# Mutating an antibody Fv against a bacterial HMA domain

## The starting design

The starting design is an antibody Fv set against a bacterial HMA domain-containing protein, of which the sequence shown may be a single domain. All structures and binding effects described here come from computation rather than experiment.

Target: MTVELNISGMSCGHCEKAVKSALKSVAGVENAEVNLQQGTATVEGNADVQALIQAVTEEGYGATVRN

Starting Fv: VH: QVQLQESGPGLVKPSETLSLTCTVSGGSISDDDYDWGWIRQPPGKGLEWIGSIASSGITDYNPSLKSRVTISVDTSKNQFSLKMNSMTAADTAVYYCAREAGIIIKIGRRRYAPFFDYWGQGTLVTVSS VL: QSALTQPPSVSGAPGQRVAISCTGSSADIGGRIVIHWYQQLPRTAPKLLIYGGSNRASGVPDRFSGSQSGTSASLVITGLQPEDEADYFCQSYDFRSLISVFGTGTKVTVL

Co-folded model of the target and the binder:
Amino acid sequence: MTVELNISGMSCGHCEKAVKSALKSVAGVENAEVNLQQGTATVEGNADVQALIQAVTEEGYGATVRN
Amino acid sequence: QVQLQESGPGLVKPSETLSLTCTVSGGSISDDDYDWGWIRQPPGKGLEWIGSIASSGITDYNPSLKSRVTISVDTSKNQFSLKMNSMTAADTAVYYCAREAGIIIKIGRRRYAPFFDYWGQGTLVTVSS
Amino acid sequence: QSALTQPPSVSGAPGQRVAISCTGSSADIGGRIVIHWYQQLPRTAPKLLIYGGSNRASGVPDRFSGSQSGTSASLVITGLQPEDEADYFCQSYDFRSLISVFGTGTKVTVL
Repeated sequence: MTVELNISGMSCGHCEKAVKSALKSVAGVENAEVNLQQGTATVEGNADVQALIQAVTEEGYGATVRN
Repeated sequence: QVQLQESGPGLVKPSETLSLTCTVSGGSISDDDYDWGWIRQPPGKGLEWIGSIASSGITDYNPSLKSRVTISVDTSKNQFSLKMNSMTAADTAVYYCAREAGIIIKIGRRRYAPFFDYWGQGTLVTVSS
Repeated sequence: QSALTQPPSVSGAPGQRVAISCTGSSADIGGRIVIHWYQQLPRTAPKLLIYGGSNRASGVPDRFSGSQSGTSASLVITGLQPEDEADYFCQSYDFRSLISVFGTGTKVTVL
């Protein structure tokens, strides 16, 4: 299962790494890729979408599901 | 084991552009766990971070140097490069390339704290007429 | 601008303990600073010793240790050896200005 997210508030490559770490901390995540330039993330696995959003927002970034 | 080696001219005339290349061996520059940095050290003085680049091409630069620095990556050659224009005598230094790693630390929110775990041997660049 | 201040020099006899301080002028993450340490032997490149305040890099002897609290950090060398005579630099990342900052450096002399 693949979840795509819009991520707002990332300003540098190190923010990308912090968001990736937060997404990977969620139960059921098998892989996460974060793209700073596009403001997006792609998450593979079996994770709850609201848990993904919460993990990112707890780090101070915005997150919404992409259609 | 990862090894880094700087190459380029050791002498640059004032107002000209420095061009250095770092060749990475024993590991892949495309490994997205690492970024690649340039650091310099004027003779007898401390270290100054110049900038870093990810394998994707995303760069971060020291704001004090940003206007005259370009860092690039060539993943097919396993190399990354530094160009610094408008060189002056104050830019005379040993230039190091280094692999940038990091640790995630949670202080309120997650923070990525970068460090440089492998360094090239350094190359002295002298700016002189 | 973020500065990391170290004493210019420290010295000790073989077998003794020396400590090197690293003090930041500001902390932007909960009143804390995250410090890494490097050893630079004469005429060589820096070598990572300690990262994340207290983690030893691969191959670094356990006589090297790091700690940090607030805006300050310390590198301690116990059982000082002649080969420990070098310059030592701390380094941090300033999360406000987004730059890697190195300390002023400390020369360790073995008497």

Residues are numbered sequentially along each chain, not by an antibody convention.

The long CDR-H3 loop supplies most of the contact. Heavy-chain Y112 lies against target H14 and K17, while heavy-chain I104 rests on target S21. Heavy-chain R109 and R110 both engage target E59, with R110 also reaching target S21 and A22. Target H14 is further surrounded by heavy-chain P114 and by hydrogen bonds with heavy-chain E100 and light-chain Y93.

In CDR-H1, heavy-chain D32 and D35 form salt bridges with the target's helical K20 and K17, respectively, although D32 also sits near the like charge of target E33. In CDR-H2, heavy-chain I58 touches target L36 and Q37.

## Step 1: heavy-chain D35T

With heavy-chain D35T, the modelled interface deteriorates. The aspartate pairs with target K17, and a neutral threonine cannot form that salt bridge. The variant has no reliably predicted pose, so the lost charge pair is a likely explanation only. D35 stays.

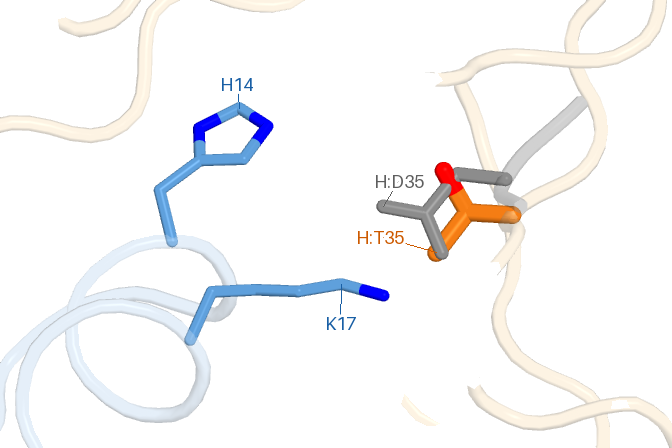
Heavy-chain D35T, with the old side chain in gray, the new one in orange, and target H14 and K17 in blue. Throughout, dashed lines are the polar contacts of just the one model drawn; the text counts only contacts that most of the models share.

## Step 2: heavy-chain D33N

Heavy-chain D33N performs on a par with the starting design in silico. This CDR-H1 residue only grazes target K17, whether as aspartate or asparagine. Its charge therefore seems to matter less than that of its directly paired neighbour D35. The mutation is not kept.

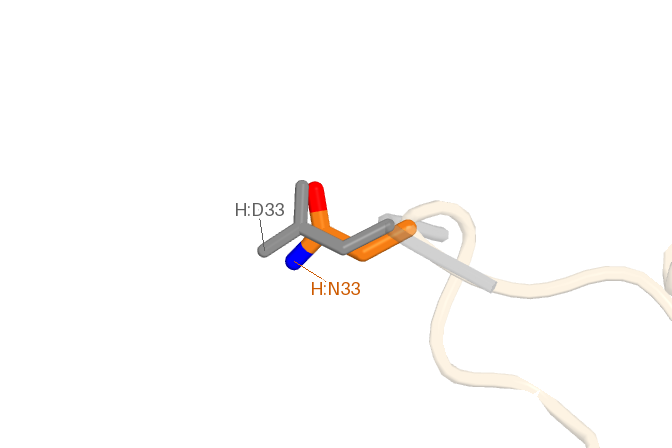
Heavy-chain D33N, with no target residue close enough to be drawn.

## Step 3: heavy-chain I104G, R109P and Y112N

Together, heavy-chain I104G, R109P and Y112N underperform the starting design by a wide margin in silico, and no dependable pose emerges. Glycine removes the side chain that meets target S21. Proline constrains the loop and cannot donate the arginine's hydrogen bond to the backbone of target E59. Asparagine lacks the ring that covers target H14 and K17. Any of these CDR-H3 changes could contribute, and all are discarded.

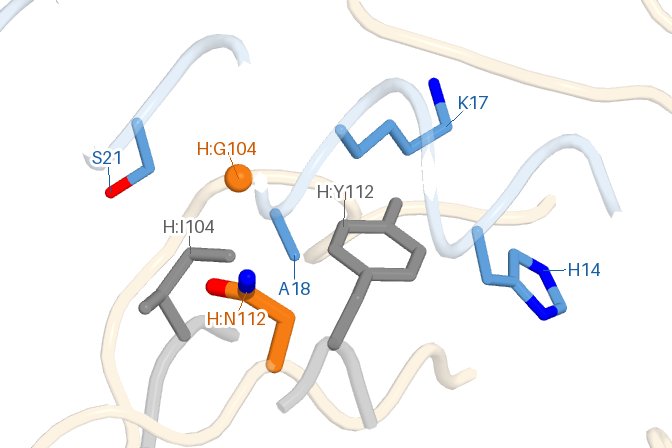
Heavy-chain Y112N and I104G, laid onto the earlier design's pose beside target H14, K17, A18 and S21.

## Step 4: heavy-chain Y112V

The modelled interface deteriorates when heavy-chain Y112V is made alone. Tyrosine offers a broad face to the imidazole of target H14 and the long side chain of target K17. Valine is hydrophobic but probably too short to span them, although the variant cannot be placed with confidence. Y112 is retained.

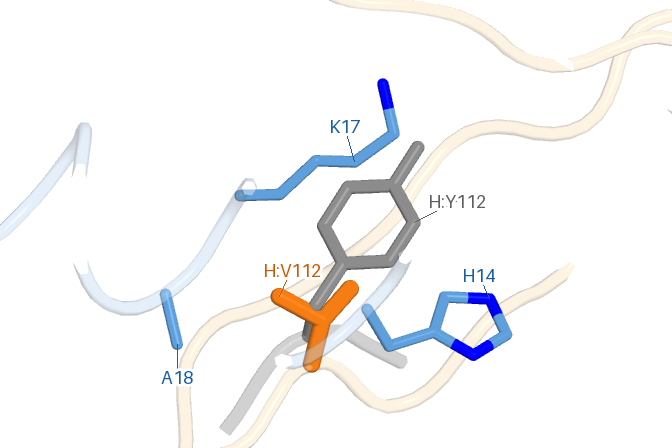
Heavy-chain Y112V beside target H14, K17 and A18.

## Step 5: light-chain G53A

Light-chain G53A leaves the modelled interface essentially unchanged. Neither residue makes lasting contact with the target from this CDR-L2 position, so the added methyl group appears to have nothing to engage. Glycine remains.

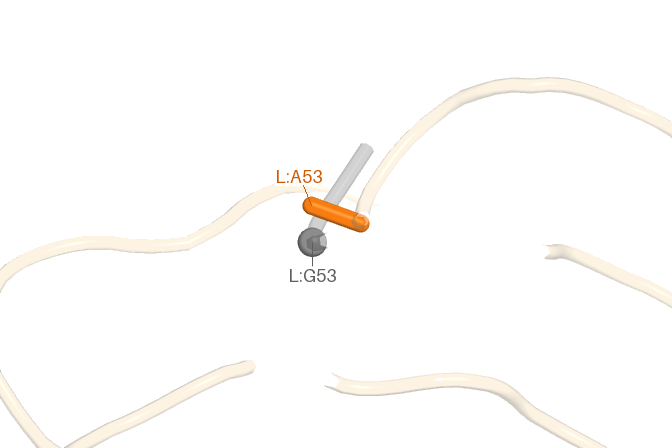
Light-chain G53A, with no target residue near enough to show.

## Step 6: heavy-chain R109Y

In silico, heavy-chain R109Y roughly matches the starting design. The hydrogen bond to the backbone of target E59 gives way to tyrosine packing along target E58, E59 and G60. Heavy-chain K106 also gains a salt bridge with target E59. These gains and losses may cancel, and the mutation is not carried forward.

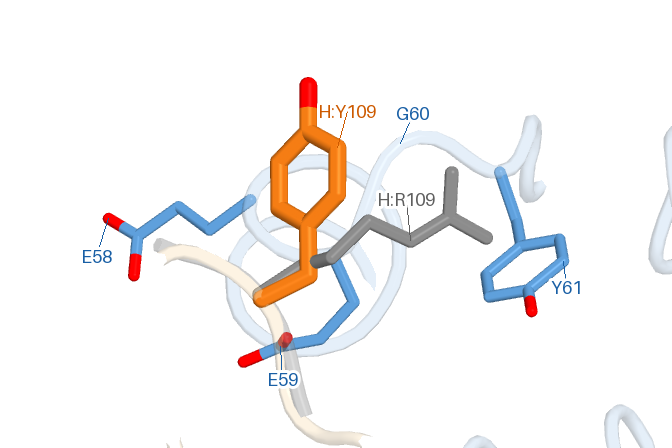
Heavy-chain R109Y with target E58, E59, G60 and Y61.

## Step 7: heavy-chain I107F

The modelled interface holds steady under heavy-chain I107F. Although this position lies within CDR-H3, neither isoleucine nor phenylalanine settles against the target, which may explain why extra hydrophobic surface adds nothing. The starting Fv remains the best design so far.

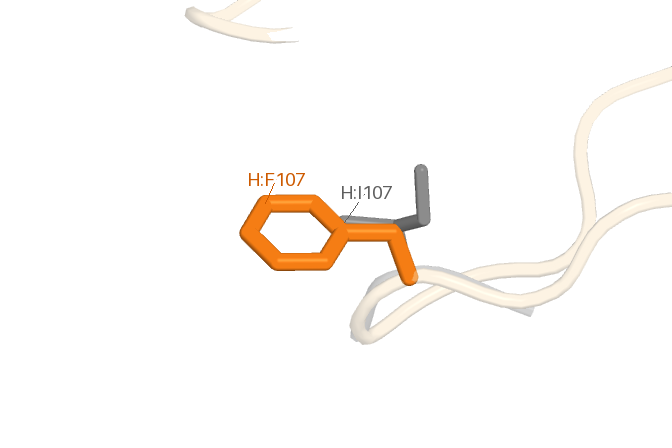
Heavy-chain I107F, with no target residue within drawing range.

## Step 8: heavy-chain I104F and R110L, light-chain A57P

The combination of heavy-chain I104F, heavy-chain R110L and light-chain A57P outperforms the starting design in silico. Where I104 meets only target S21, F104 spreads along the helix over K17, A18 and S21. L110 gives up the arginine's salt bridge with target E59 and its contact with S21 and A22. It nestles against target A18 and E59, while its backbone hydrogen-bonds to the E59 backbone and to target Y61. Light-chain position 57, in CDR-L2, has no persistent target contact before or after.

Other residues adjust. Heavy-chain K106 gains a salt bridge with target E59 and a hydrogen bond to the backbone of target E58. Heavy-chain R109 trades its bond to the target backbone at E59 for one at G9, and heavy-chain I58 leaves target L36 and Q37.

Nonpolar cover over the small target A18 is a plausible source of the gain, but no single mutation can be credited. All three are carried forward.

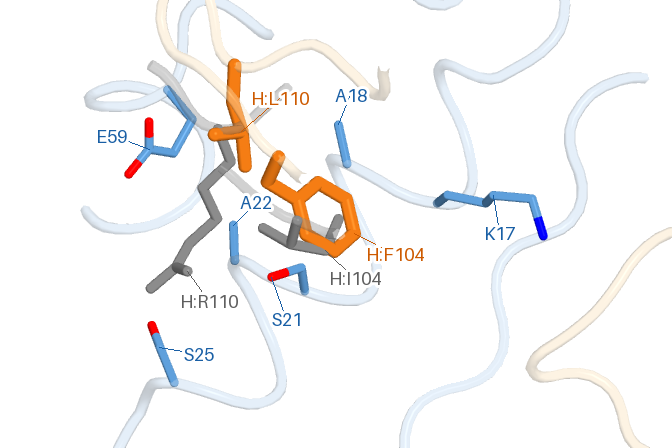
Heavy-chain R110L and I104F with target K17, A18, S21, A22, S25 and E59.

## Step 9: heavy-chain F104L

Heavy-chain F104L comes out about level with the best design so far in silico. Leucine keeps contact with target A18 but not K17 or S21, while light-chain Y93 picks up a hydrogen bond to target H14. An aromatic ring thus seems dispensable at this position. F104 stays.

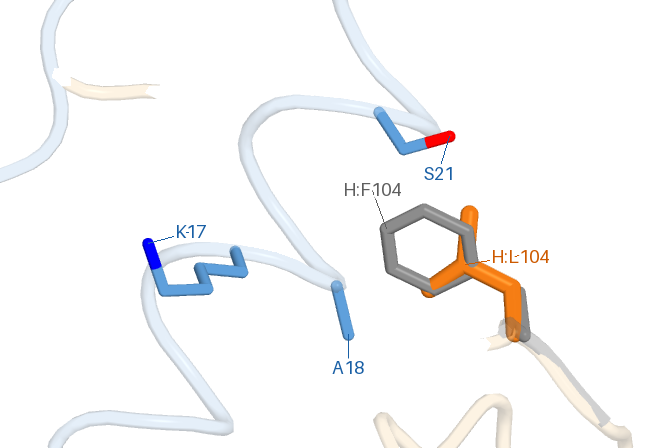
Heavy-chain F104L against target K17, A18 and S21.

## Step 10: heavy-chain R109K

With heavy-chain R109K, the modelled interface improves. At this stage the arginine hydrogen-bonds to the backbone of target G9 and G60 and lies against target G60 and Y61. Lysine keeps that packing and the bond to G9, losing the bond to G60, while heavy-chain K106 now also rests on target E59.

The compact amine may fit these target loops more comfortably, but the contacts do not clearly explain the gain. K109 joins the best design so far.

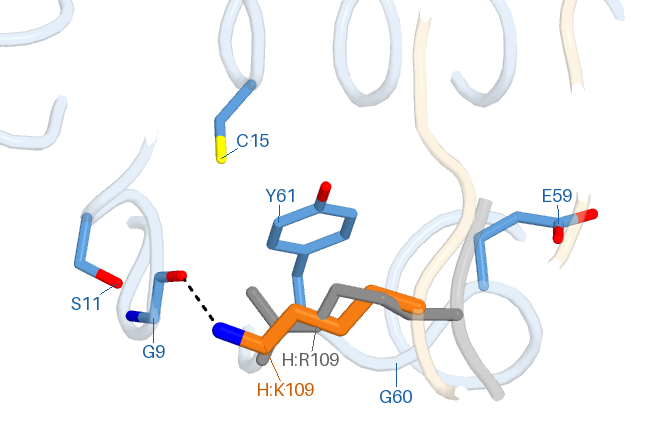
Heavy-chain R109K among target G9, S11, C15, E59, G60 and Y61.

## Step 11: light-chain D28N

Light-chain D28N makes no appreciable difference in silico. Neither the acid nor the amide holds a target contact from this CDR-L1 position. Heavy-chain K106 loses its packing against target E59, which suggests that this contact alone counts for little. The mutation is set aside.

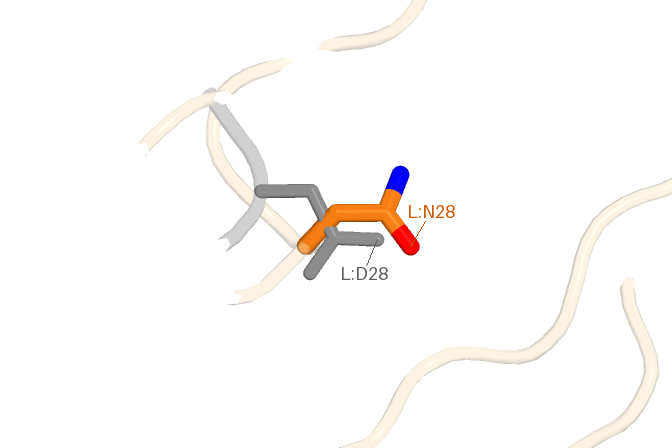
Light-chain D28N, with no target residue close enough to appear.

## Step 12: light-chain Y93H

Light-chain Y93H underperforms the best design so far in silico. The CDR-L3 tyrosine leans on target H14, and histidine both preserves that contact and forms a hydrogen bond to it. The contacts alone do not account for the loss, though the larger tyrosine ring may cover H14 better. An added hydrogen bond need not pay for the water it displaces. Y93 is kept.

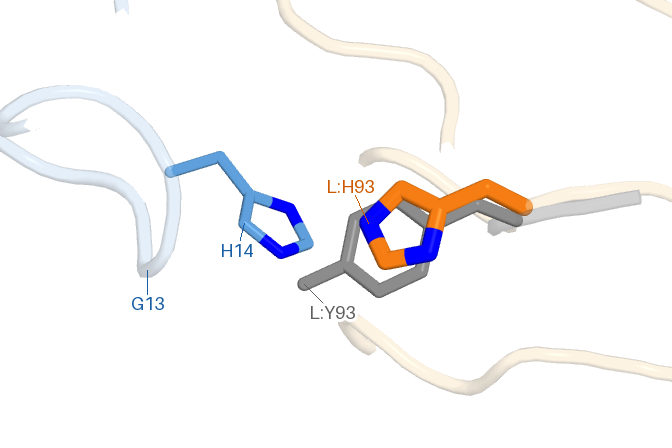
Light-chain Y93H next to target G13 and H14.

## Step 13: heavy-chain A54G and L110R, light-chain L98H

When heavy-chain A54G, heavy-chain L110R and light-chain L98H are combined, the modelled interface deteriorates. R110 retains the leucine's contacts and adds hydrogen bonds to target S21 and the backbone of target A18. In CDR-L3, where L98 touches target G13, H98 also reaches target C12 and bonds to the G13 backbone. Heavy-chain position 54, in CDR-H2, makes no stable target contact either way.

Against these additions, heavy-chain K106 loses its salt bridge with target E59. That loss, or the cost of burying arginine near A18, may outweigh the new bonds, but the mutations' effects cannot be separated. None is adopted.

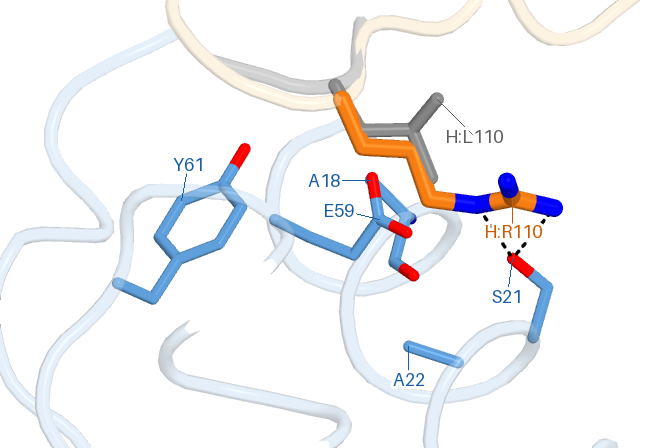
Heavy-chain L110R with target A18, S21, A22, E59 and Y61.

## Step 14: heavy-chain L110Y

Heavy-chain L110Y makes the modelled interface deteriorate sharply. Leucine fits against target A18 and E59 while its backbone bonds to target E59 and Y61. The tyrosine variant yields no trustworthy pose. Its bulky, rigid ring may not fit a space that accepts leucine or a flexible arginine. L110 stays.

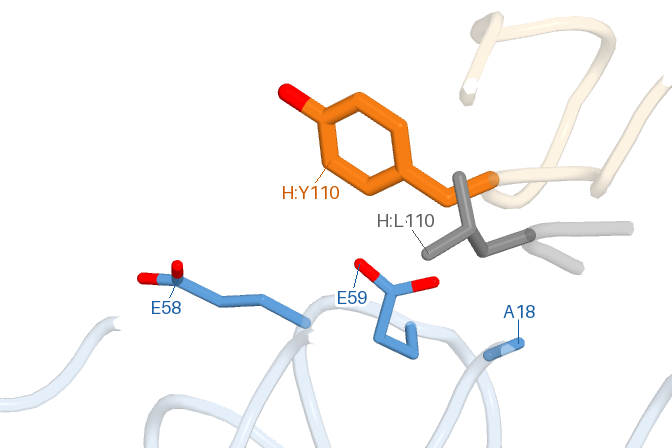
Heavy-chain L110Y near target A18, E58 and E59.

## Step 15: light-chain L98D

Light-chain L98D outperforms the best design so far in silico. The leucine's nonpolar contact with target G13 becomes a hydrogen bond to that residue's backbone. Glycine leaves its main chain accessible, and a short carboxylate is a good acceptor for a backbone NH, which probably explains the gain. Histidine also bonds to this backbone in step 13, but the accompanying mutations obscure its effect. D98 is kept.

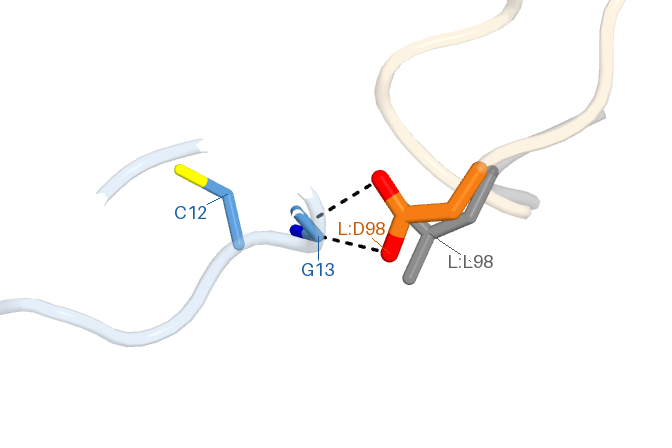
Light-chain L98D beside target C12 and G13.

## The resulting design

The best design overall carries heavy-chain I104F, R109K and R110L with light-chain A57P and L98D. It far outperforms the starting design in silico, and its interface is predicted with confidence.

Final Fv: VH: QVQLQESGPGLVKPSETLSLTCTVSGGSISDDDYDWGWIRQPPGKGLEWIGSIASSGITDYNPSLKSRVTISVDTSKNQFSLKMNSMTAADTAVYYCAREAGIFIKIGKLRYAPFFDYWGQGTLVTVSS VL: QSALTQPPSVSGAPGQRVAISCTGSSADIGGRIVIHWYQQLPRTAPKLLIYGGSNRPSGVPDRFSGSQSGTSASLVITGLQPEDEADYFCQSYDFRSDISVFGTGTKVTVL

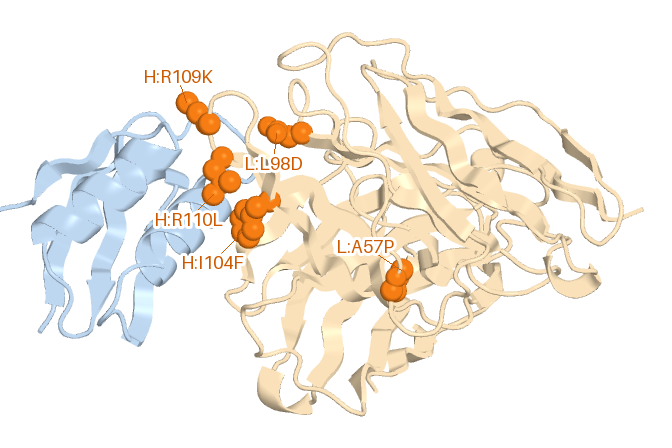
The whole final complex, with the target in pale blue, the binder in pale orange, and side chains that differ from the start as orange spheres.

## What this target wants from a binder

Along the target helix bearing K17, A18, K20 and S21, the predictions favor nonpolar cover flanked by acids. Heavy-chain position 104 takes phenylalanine or leucine, and position 110 is leucine in the best designs. Heavy-chain D35 pairs with target K17 and heavy-chain D32 with target K20, though D32 is untested.

Around target H14, they favor tyrosines at heavy-chain 112 and light-chain 93. At the target's loop glycines, they favor polar groups that reach the backbone: light-chain D98 for G13 and heavy-chain K109 for G9. Target E59 is held by heavy-chain K106 and the backbone of heavy-chain L110.

The predictions argue against removing the acid at heavy-chain 35, shrinking either tyrosine, placing tyrosine at heavy-chain 110, or stripping several CDR-H3 contacts at once. Single mutations at positions with little or no target contact leave predicted binding about the same, and extra hydrogen bonds are no guarantee of a better modelled interface.